# Antibody Fv design against a Thermotogales DUF721 domain-containing protein

Target sequence: MLTLKNAIKELSRTNSFFQKVYFLSILSEKSQEIFGQIIAKHIKFIEYKEGTLSIECDDCIWASEIRKMSRQIKKRIYNIVQIKVDKIIVSC

Starting Fv, numbered sequentially along each chain: VH: QVQLQQPGAELVKPGASVKMSCKASGYTFTDHHMTWVKQRPGQGLEWIGDIISDDGNTNYNEKFKSKATLTVDTSSSTAYMQLRSLTSEDSAVYYCARIDFDLDNLLSLSAYWGQGTSVTVSS VL: DIVLTQSPVSLAVSLGQRATISCRASESLDAGGLSRLYWYQQKPGQAPKLLIYRASNLQSGIPARFSGSGSRTDFTLTIHPVEADDVATYYCQQDIPEGSTFGGGTKLEIK

The two are predicted to dock like this:
Amino acid sequence: MLTLKNAIKELSRTNSFFQKVYFLSILSEKSQEIFGQIIAKHIKFIEYKEGTLSIECDDCIWASEIRKMSRQIKKRIYNIVQIKVDKIIVSC
Amino acid sequence: QVQLQQPGAELVKPGASVKMSCKASGYTFTDHHMTWVKQRPGQGLEWIGDIISDDGNTNYNEKFKSKATLTVDTSSSTAYMQLRSLTSEDSAVYYCARIDFDLDNLLSLSAYWGQGTSVTVSS
Amino acid sequence: DIVLTQSPVSLAVSLGQRATISCRASESLDAGGLSRLYWYQQKPGQAPKLLIYRASNLQSGIPARFSGSGSRTDFTLTIHPVEADDVATYYCQQDIPEGSTFGGGTKLEIK
Repeated sequence: MLTLKNAIKELSRTNSFFQKVYFLSILSEKSQEIFGQIIAKHIKFIEYKEGTLSIECDDCIWASEIRKMSRQIKKRIYNIVQIKVDKIIVSC
Repeated sequence: QVQLQQPGAELVKPGASVKMSCKASGYTFTDHHMTWVKQRPGQGLEWIGDIISDDGNTNYNEKFKSKATLTVDTSSSTAYMQLRSLTSEDSAVYYCARIDFDLDNLLSLSAYWGQGTSVTVSS
Repeated sequence: DIVLTQSPVSLAVSLGQRATISCRASESLDAGGLSRLYWYQQKPGQAPKLLIYRASNLQSGIPARFSGSGSRTDFTLTIHPVEADDVATYYCQQDIPEGSTFGGGTKLEIK
């Protein structure tokens, strides 16, 4: 398992599919640190491509909250996991 | 320290438009959104709408969609509300407020209000 | 639109006693595990001041004699003990993505 994650990490440096897999795994692993325990329960990370992060919420109220805090979330993701996010797309 | 600065009063004629400002200081303007609220003399509060300061996306109370336009100028950290086709029913105090979370500190809700702009529509 | 009905419209309470203000919503305000209801105090000539967020959380800097309770459609603001500084109008507010609404207000006076 550690060797598979390390292989995906190395491939992610030059391959967009493995970058997506690696970044989404890191974001999911750290979601409580990024969003806190309450918000993290209501979101899933569904796509990352070229700086665009796609988030799905189980409730449109949480989708509205995420959209309102979009810039704060981008900054926090960068500070915690060093993943650059230029745009957040939120669906419910 | 967070401050929302609004002009104190506007006197306008029926049928005209007015554009009022809400100048923000003490925080990163584009990290948050701005809420606008109406209060007629001696009456309760009405939500007008809000605007995301980063991208300018708005959400309006249906009652105010044809009356109000919310905008932001990120270079000056200022939110604006324009009211059009003014009538005596538009005479009120108009507040801007920042009521949201600051995720950088994992903190509770923050709520900051401007002191309000008193709009008087007179013939 | 979600209608918030406050009761009473006004009340007079003796110093040191308990004031109880009710807010009833036309639809449940529970979403995402939270009740999205807020309580404000407003004194004449001043902007509203947030007291309680998400039904029961006391805002920083607000005295512990203020408390909120309730869920779904029925919410209560309690002030105990009432002090002279509490003379004001109190509003509830709901905040959902479709739009926010306020209750009609409750005026508190000292008897």

All structures and changes in binding described here are computed predictions, not measurements.

Mutant 1. Heavy-chain Asp31Val, Ile52Leu and Asp104Phe are combined with light-chain Arg36Tyr. In the starting design, the first incumbent, Asp31 forms salt bridges with target Arg71 and Lys75 and a backbone hydrogen bond with Gln72. Ile52 rests against target Lys68, Asp104 grazes Gln72 and Arg76, and Arg36 lies on Ile61 while pairing with Glu65. Once these replacements are in the sequence, predicted affinity is far lower. No reliable pose emerges. Losing charge pairs on both chains is a plausible cause, but no single replacement can be blamed.

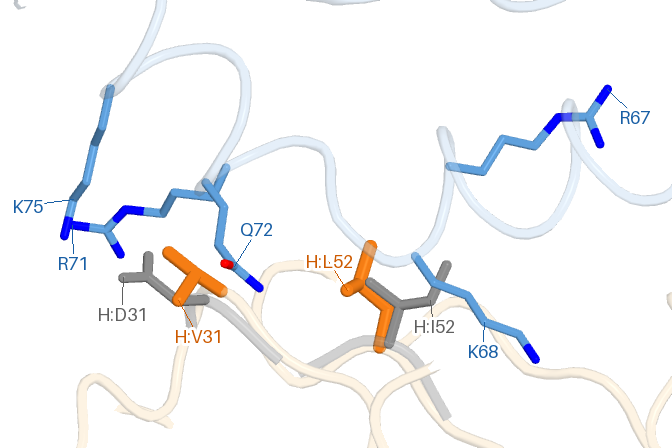
Heavy-chain Asp31Val and Ile52Leu are overlaid on the incumbent's pose near target Lys68, Arg71, Gln72 and Lys75, with old side chains gray, new ones orange and target residues blue. In every panel, a dashed line is a polar contact in that particular model; some don't hold up in repeat predictions, and the text doesn't count them.

Mutant 2. Consider heavy-chain Thr30Leu in CDR-H1 and Phe101His in CDR-H3. Thr30 hydrogen-bonds to target Arg71, and Phe101 makes a backbone hydrogen bond with Gln72. Relative to the incumbent, predicted affinity is raised, and both replacements are carried forward. Leu30 packs against Arg71, presumably along its aliphatic stem, while His101 only brushes target Glu65, Met69 and Gln72. Light-chain Pro97 reaches target Cys60, but light-chain Gly32 loses its hydrogen bond to Trp62 and Arg36 its salt bridge. These mixed changes do not clearly explain the gain.

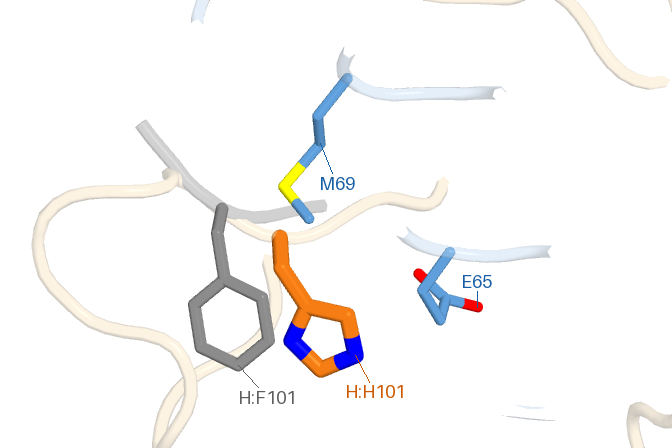
Heavy-chain Phe101His is shown with target Glu65 and Met69.

Mutant 3. The replacements are heavy-chain Asp31Gly and His101Glu. Asp31 now engages target Gln72 and Lys75, while His101 sits loosely by Glu65 and Met69. Against the incumbent, this mutant loses heavily on predicted affinity, with no dependable pose. Glycine cannot pair with Lys75, and glutamate may be repelled by Glu65; either could contribute.

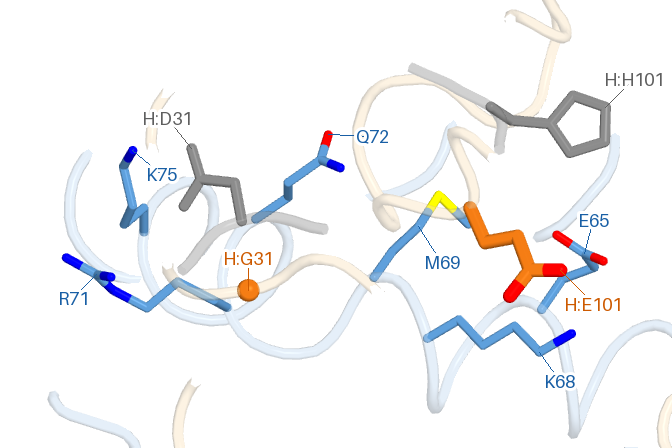
Heavy-chain Asp31Gly and His101Glu are overlaid on the incumbent's pose near target Glu65, Met69, Gln72 and Lys75.

Mutant 4. Light-chain Leu34His alters a CDR-L1 residue that packs against target Trp62. With histidine in place, predicted affinity is about the same, and the incumbent stays. His34 only skims target Asp59 and Trp62, and heavy-chain Asp50 loses its salt bridge to target Lys68. Neither weakened contact seems essential.

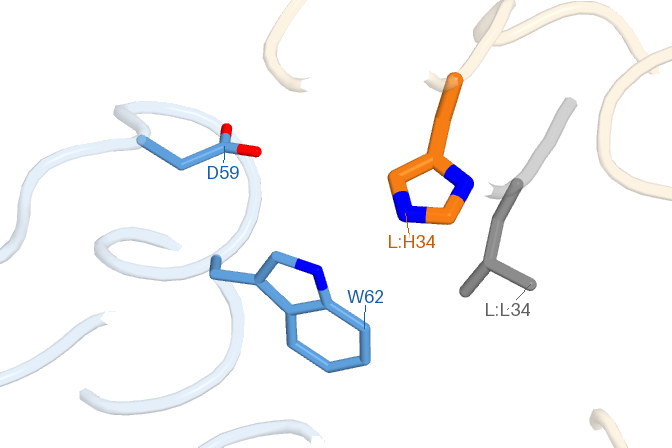
Light-chain Leu34His is shown with target Asp59 and Trp62.

Mutant 5. Consider heavy-chain Leu30Tyr, Asp31Arg and Leu103Ile with light-chain Arg36Lys. Leu30 lies on target Arg71, Asp31 pairs with Lys75, and Arg36 contacts Ile61. Leu103, in CDR-H3, nestles among target Met69, Gln72, Ile73 and Arg76. Predicted affinity is sharply lowered, and the complex cannot be modelled with confidence. Arg31 would bring positive charge to an already basic patch, and a beta-branched residue may fit poorly at 103, though neither effect is isolated.

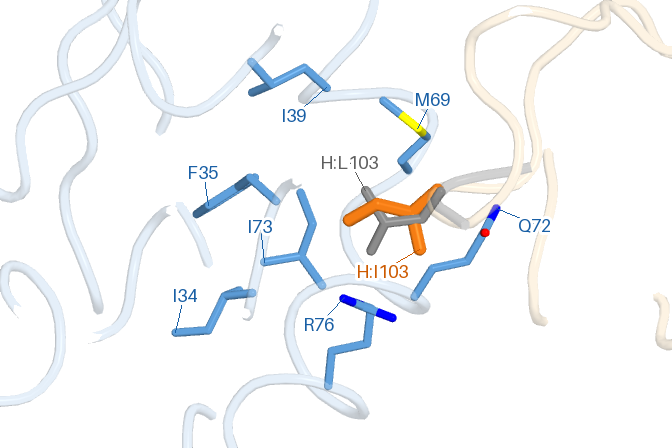
Heavy-chain Leu103Ile is shown with target Phe35, Met69, Gln72, Ile73 and Arg76.

Mutant 6. Heavy-chain Leu30Thr restores the original residue beside target Arg71, and Leu103Phe enlarges the side chain lying against Met69 and Ile73. This mutant loses to the incumbent on predicted affinity. Thr30 both packs against Arg71 and hydrogen-bonds to it, and light-chain Arg36 regains its bridge to target Glu65. Phe103, however, keeps only its packing with target Gln72 and Arg76, giving up Met69, Ile73 and the backbone hydrogen bond to Gln72. The ring may be too bulky for this site, although the reversion could also contribute.

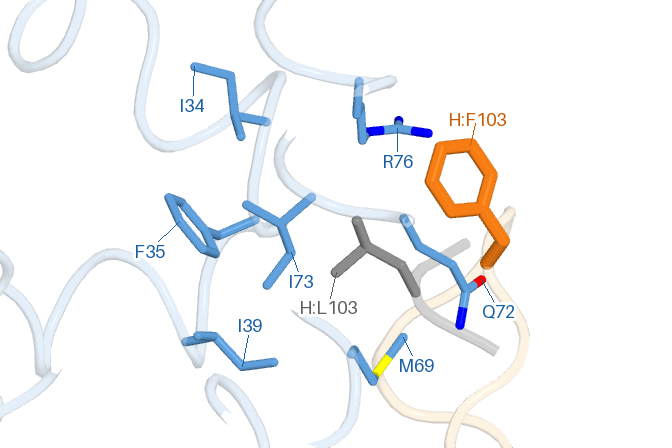
Heavy-chain Leu103Phe is shown with target Met69, Gln72, Ile73 and Arg76.

Mutant 7. Heavy-chain Leu30Gly and Asp104Ser accompany light-chain Arg36Lys. The old residues respectively pack on target Arg71, pair with Arg76 and contact Ile61. Once these changes are made, predicted affinity is lower. Gly30 and Ser104 scarcely reach their arginines, and heavy-chain Asp50 releases target Lys68. Lys36 pairs with target Glu65, and light-chain Asp95 with Lys68, but these gains apparently do not offset the heavy-chain losses.

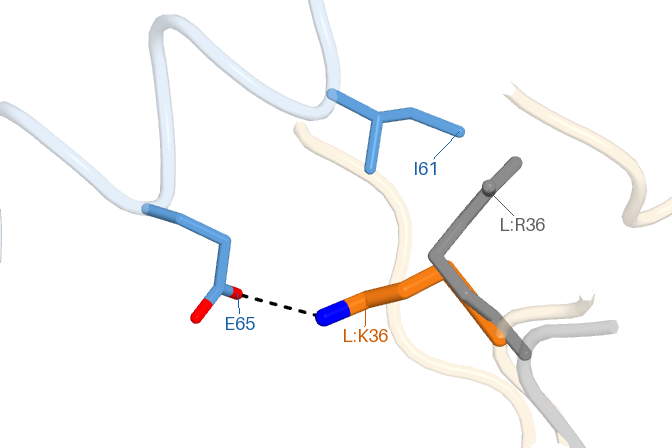
Light-chain Arg36Lys is shown with target Ile61 and Glu65.

Mutant 8. Consider heavy-chain Asp31His alone, at the residue that hydrogen-bonds to target Gln72 and pairs with Lys75. Predicted affinity is greatly lowered, and no trustworthy pose remains. This replacement is sufficient by itself, suggesting that the site needs a compact, acidic hydrogen-bond acceptor. That reading also fits the mutants carrying valine, glycine or arginine here.

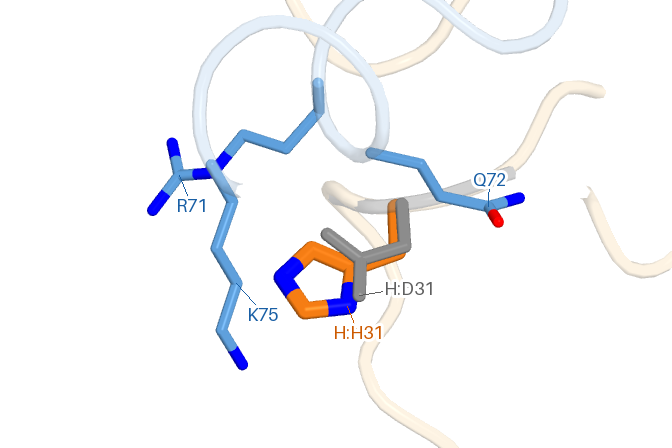
Heavy-chain Asp31His is shown with target Arg71, Gln72 and Lys75.

Mutant 9. Heavy-chain His32Asp and Asp50Tyr are combined with light-chain Arg36Phe. His32 grazes target Lys68 and Gln72, Asp50 pairs with Lys68, and Arg36 contacts Ile61. The mutant roughly ties on predicted affinity and is not adopted. Asp32 remains peripheral, Tyr50 packs against Lys68, and Phe36 spreads over target Ile61, Trp62 and Glu65. Heavy-chain His101 settles against target Met69, and light-chain Asp95 takes over the pairing with Lys68. The new contacts may simply balance the lost salt bridge.

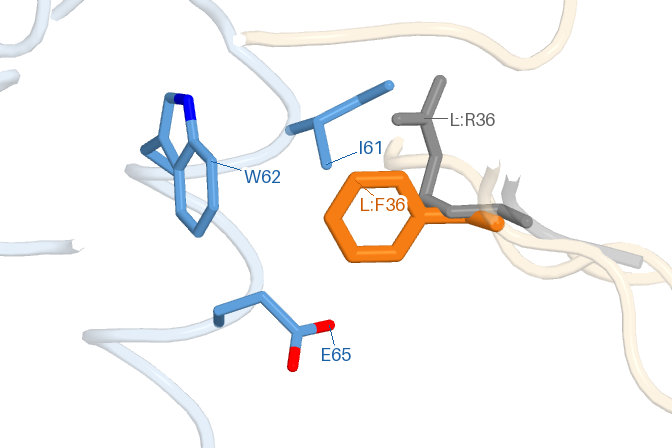
Light-chain Arg36Phe is shown with target Ile61, Trp62 and Glu65.

Mutant 10. Heavy-chain Asp54Pro, Leu103Met and Leu107Gly come with light-chain Pro97Ile. Asp54 contacts target Arg71 and pairs with Lys74, Leu103 occupies the Met69 and Ile73 site, Leu107 brushes Ile38, and Pro97 covers Cys60, Ile61 and Ser64. With these replacements, predicted affinity is much lower and the pose is unresolved. Removing a salt bridge while altering the backbone freedom of several loops may be responsible.

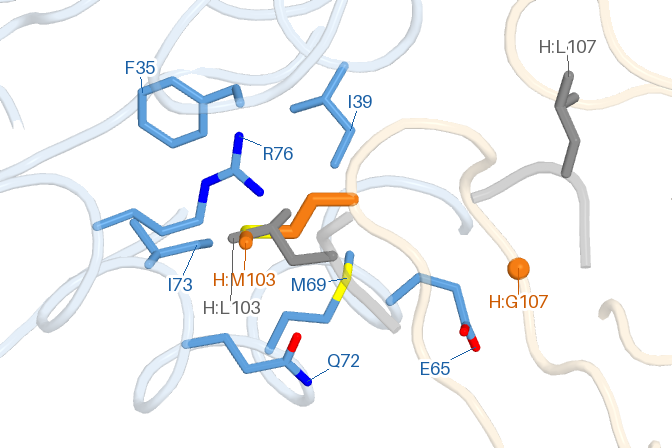
Heavy-chain Leu103Met and Leu107Gly are shown with target Phe35, Ile39, Met69, Gln72 and Ile73.

Mutant 11. Consider heavy-chain Asp31Ile and Leu103Val with light-chain Ala31Tyr and Leu34Ile. The heavy-chain residues both engage target Gln72, while the light-chain residues pack on Ile61 and Trp62 respectively. Predicted affinity falls steeply, with no convincing pose. Given mutant 8, losing Asp31 could account for this, so little is learned about the other replacements.

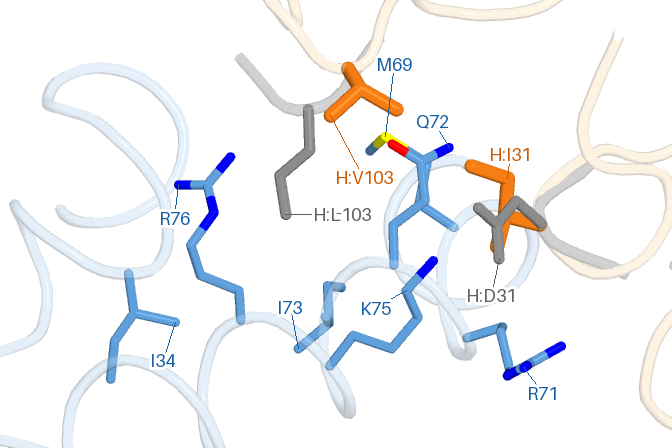
Heavy-chain Leu103Val and Asp31Ile are overlaid on the incumbent's pose near target Met69, Gln72, Ile73 and Lys75.

Mutant 12. Light-chain Arg36Leu replaces a residue that contacts target Ile61 but has no salt bridge in the incumbent. This mutant wins on predicted affinity and becomes the incumbent. Leu36 keeps the Ile61 contact, and light-chain Gly32 recovers its backbone hydrogen bond to target Trp62. Light-chain Asp95 no longer crowds the similarly charged target Glu65, although heavy-chain Asp50 loses its bridge to Lys68. A compact hydrophobe probably suits Ile61 better than an unpaired charge. Tyrosine, lysine and phenylalanine brought no gain here, but none was tested alone.

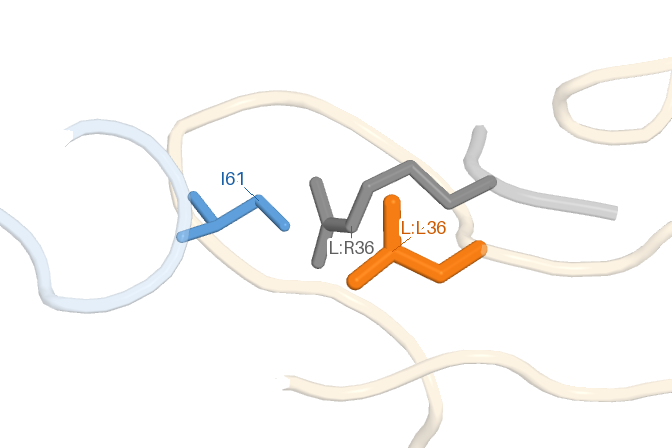
Light-chain Arg36Leu is shown with target Ile61.

Mutant 13. Heavy-chain Phe29Asp, Asn57Glu and Leu106Pro join light-chain Ile96Met. Only Leu106 has steady contacts beforehand, with target Ile38, Ile39 and Met69. Once these are in the sequence, predicted affinity is higher, and all are kept. Asp29 forms salt bridges with target Arg71 and Lys75 and a backbone hydrogen bond with Arg71. Pro106 exchanges Met69 for Trp62, Met96 reaches target Ile61, and Glu57 makes no lasting contact. Heavy-chain Leu30 trades its Arg71 packing for a backbone hydrogen bond, while Asp31 gives up its bonds to Gln72 and Lys75 and packs against target Lys68 and Met69. Better charge matching and added packing may both help.

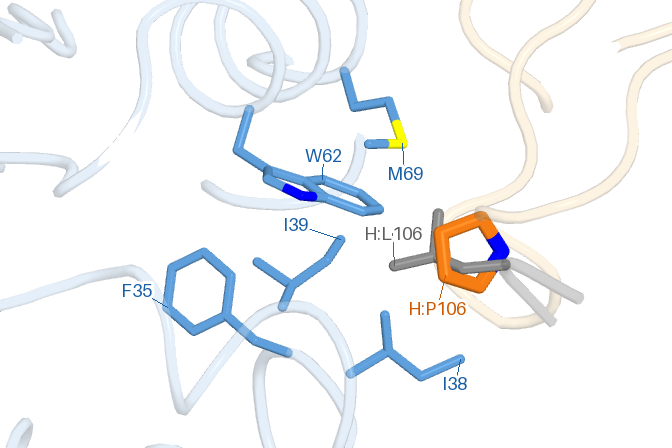
Heavy-chain Leu106Pro is shown with target Ile38, Ile39, Trp62 and Met69.

Mutant 14. Consider heavy-chain Asp29Gln, Asp102Ser and Leu107Arg. Asp29 pairs with target Arg71 and Lys75, Asp102 grazes Met69 and Gln72, and Leu107 now packs against Ile38 and Trp62. Relative to the incumbent, predicted affinity is lowered. Gln29 holds no steady contact, Ser102 stays marginal, and Arg107 loses Trp62. Heavy-chain Leu30 and Asp31 lose polar bonds to Arg71, though Asp54 gains one. The likely costs are a missing acid at the basic patch and a charge on a hydrophobic surface.

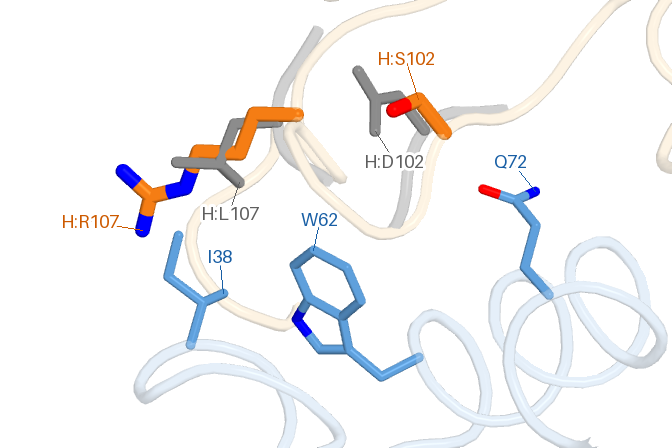
Heavy-chain Leu107Arg and Asp102Ser are shown with target Ile38, Trp62 and Gln72.

Mutant 15. Heavy-chain Asp55Thr and light-chain Asp30Thr and Glu98Lys replace acids with no steady target contact. Against the incumbent, this mutant wins on predicted affinity and is adopted. Thr55 brushes target Ser70, Thr30 brushes Ile61, and Lys98 stays clear. Heavy-chain Asp54 and light-chain Leu34 gain packing against target Arg71 and Ile61 respectively, while heavy-chain Asp31 loses its bridge to Arg71. These modest shifts leave the gain largely unexplained.

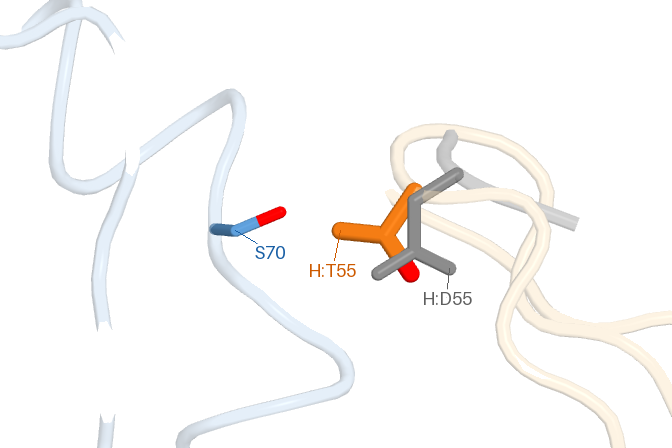
Heavy-chain Asp55Thr is shown with target Ser70.

Mutant 15 is the best design overall, with a confidently modelled interface and far better predicted binding than the start. It carries heavy-chain Phe29Asp, Thr30Leu, Asp55Thr, Asn57Glu, Phe101His and Leu106Pro, and light-chain Asp30Thr, Arg36Leu, Ile96Met and Glu98Lys.

Final Fv: VH: QVQLQQPGAELVKPGASVKMSCKASGYTDLDHHMTWVKQRPGQGLEWIGDIISDTGETNYNEKFKSKATLTVDTSSSTAYMQLRSLTSEDSAVYYCARIDHDLDNPLSLSAYWGQGTSVTVSS VL: DIVLTQSPVSLAVSLGQRATISCRASESLTAGGLSLLYWYQQKPGQAPKLLIYRASNLQSGIPARFSGSGSRTDFTLTIHPVEADDVATYYCQQDMPKGSTFGGGTKLEIK

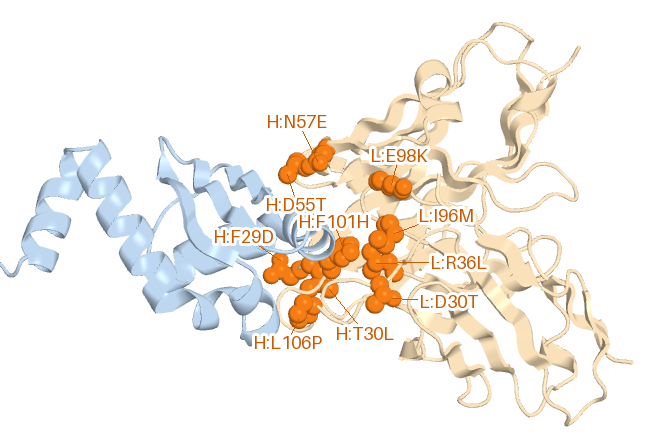
The final complex is shown with the target pale blue, the binder pale orange and side chains that differ from the start as orange spheres.

The predictions favor acids facing the target's basic helix: heavy-chain Asp29 at Arg71 and Lys75, Asp54 at Lys74, and Asp104 at Arg76. Heavy-chain Asp31 has the clearest support, since every mutant replacing it loses a reliable pose. In the final model it packs and hydrogen-bonds around target Arg71 and Gln72 without a salt bridge, so its shape probably matters alongside its charge.

They also favor moderately sized nonpolar residues on the hydrophobic surfaces. Heavy-chain Leu103 fits against target Phe35, Met69 and Ile73, while Pro106 and Leu107 cover Ile38 and Trp62. Light-chain Ala31, Leu36, Met96 and Pro97 surround target Ile61, with Gly32 making backbone hydrogen bonds to Asp59 and Trp62. Salt bridges from heavy-chain Asp50 and light-chain Arg36 appear dispensable, and light-chain Arg54 pairs with target Glu65 in the final model.

The predictions argue against replacing heavy-chain Asp31 or leaving an unpaired charge beside target Ile61. On weaker evidence from combined replacements, they also disfavor changing heavy-chain Leu103, removing the acids paired with the basic helix, or placing a charge against target Ile38 and Trp62.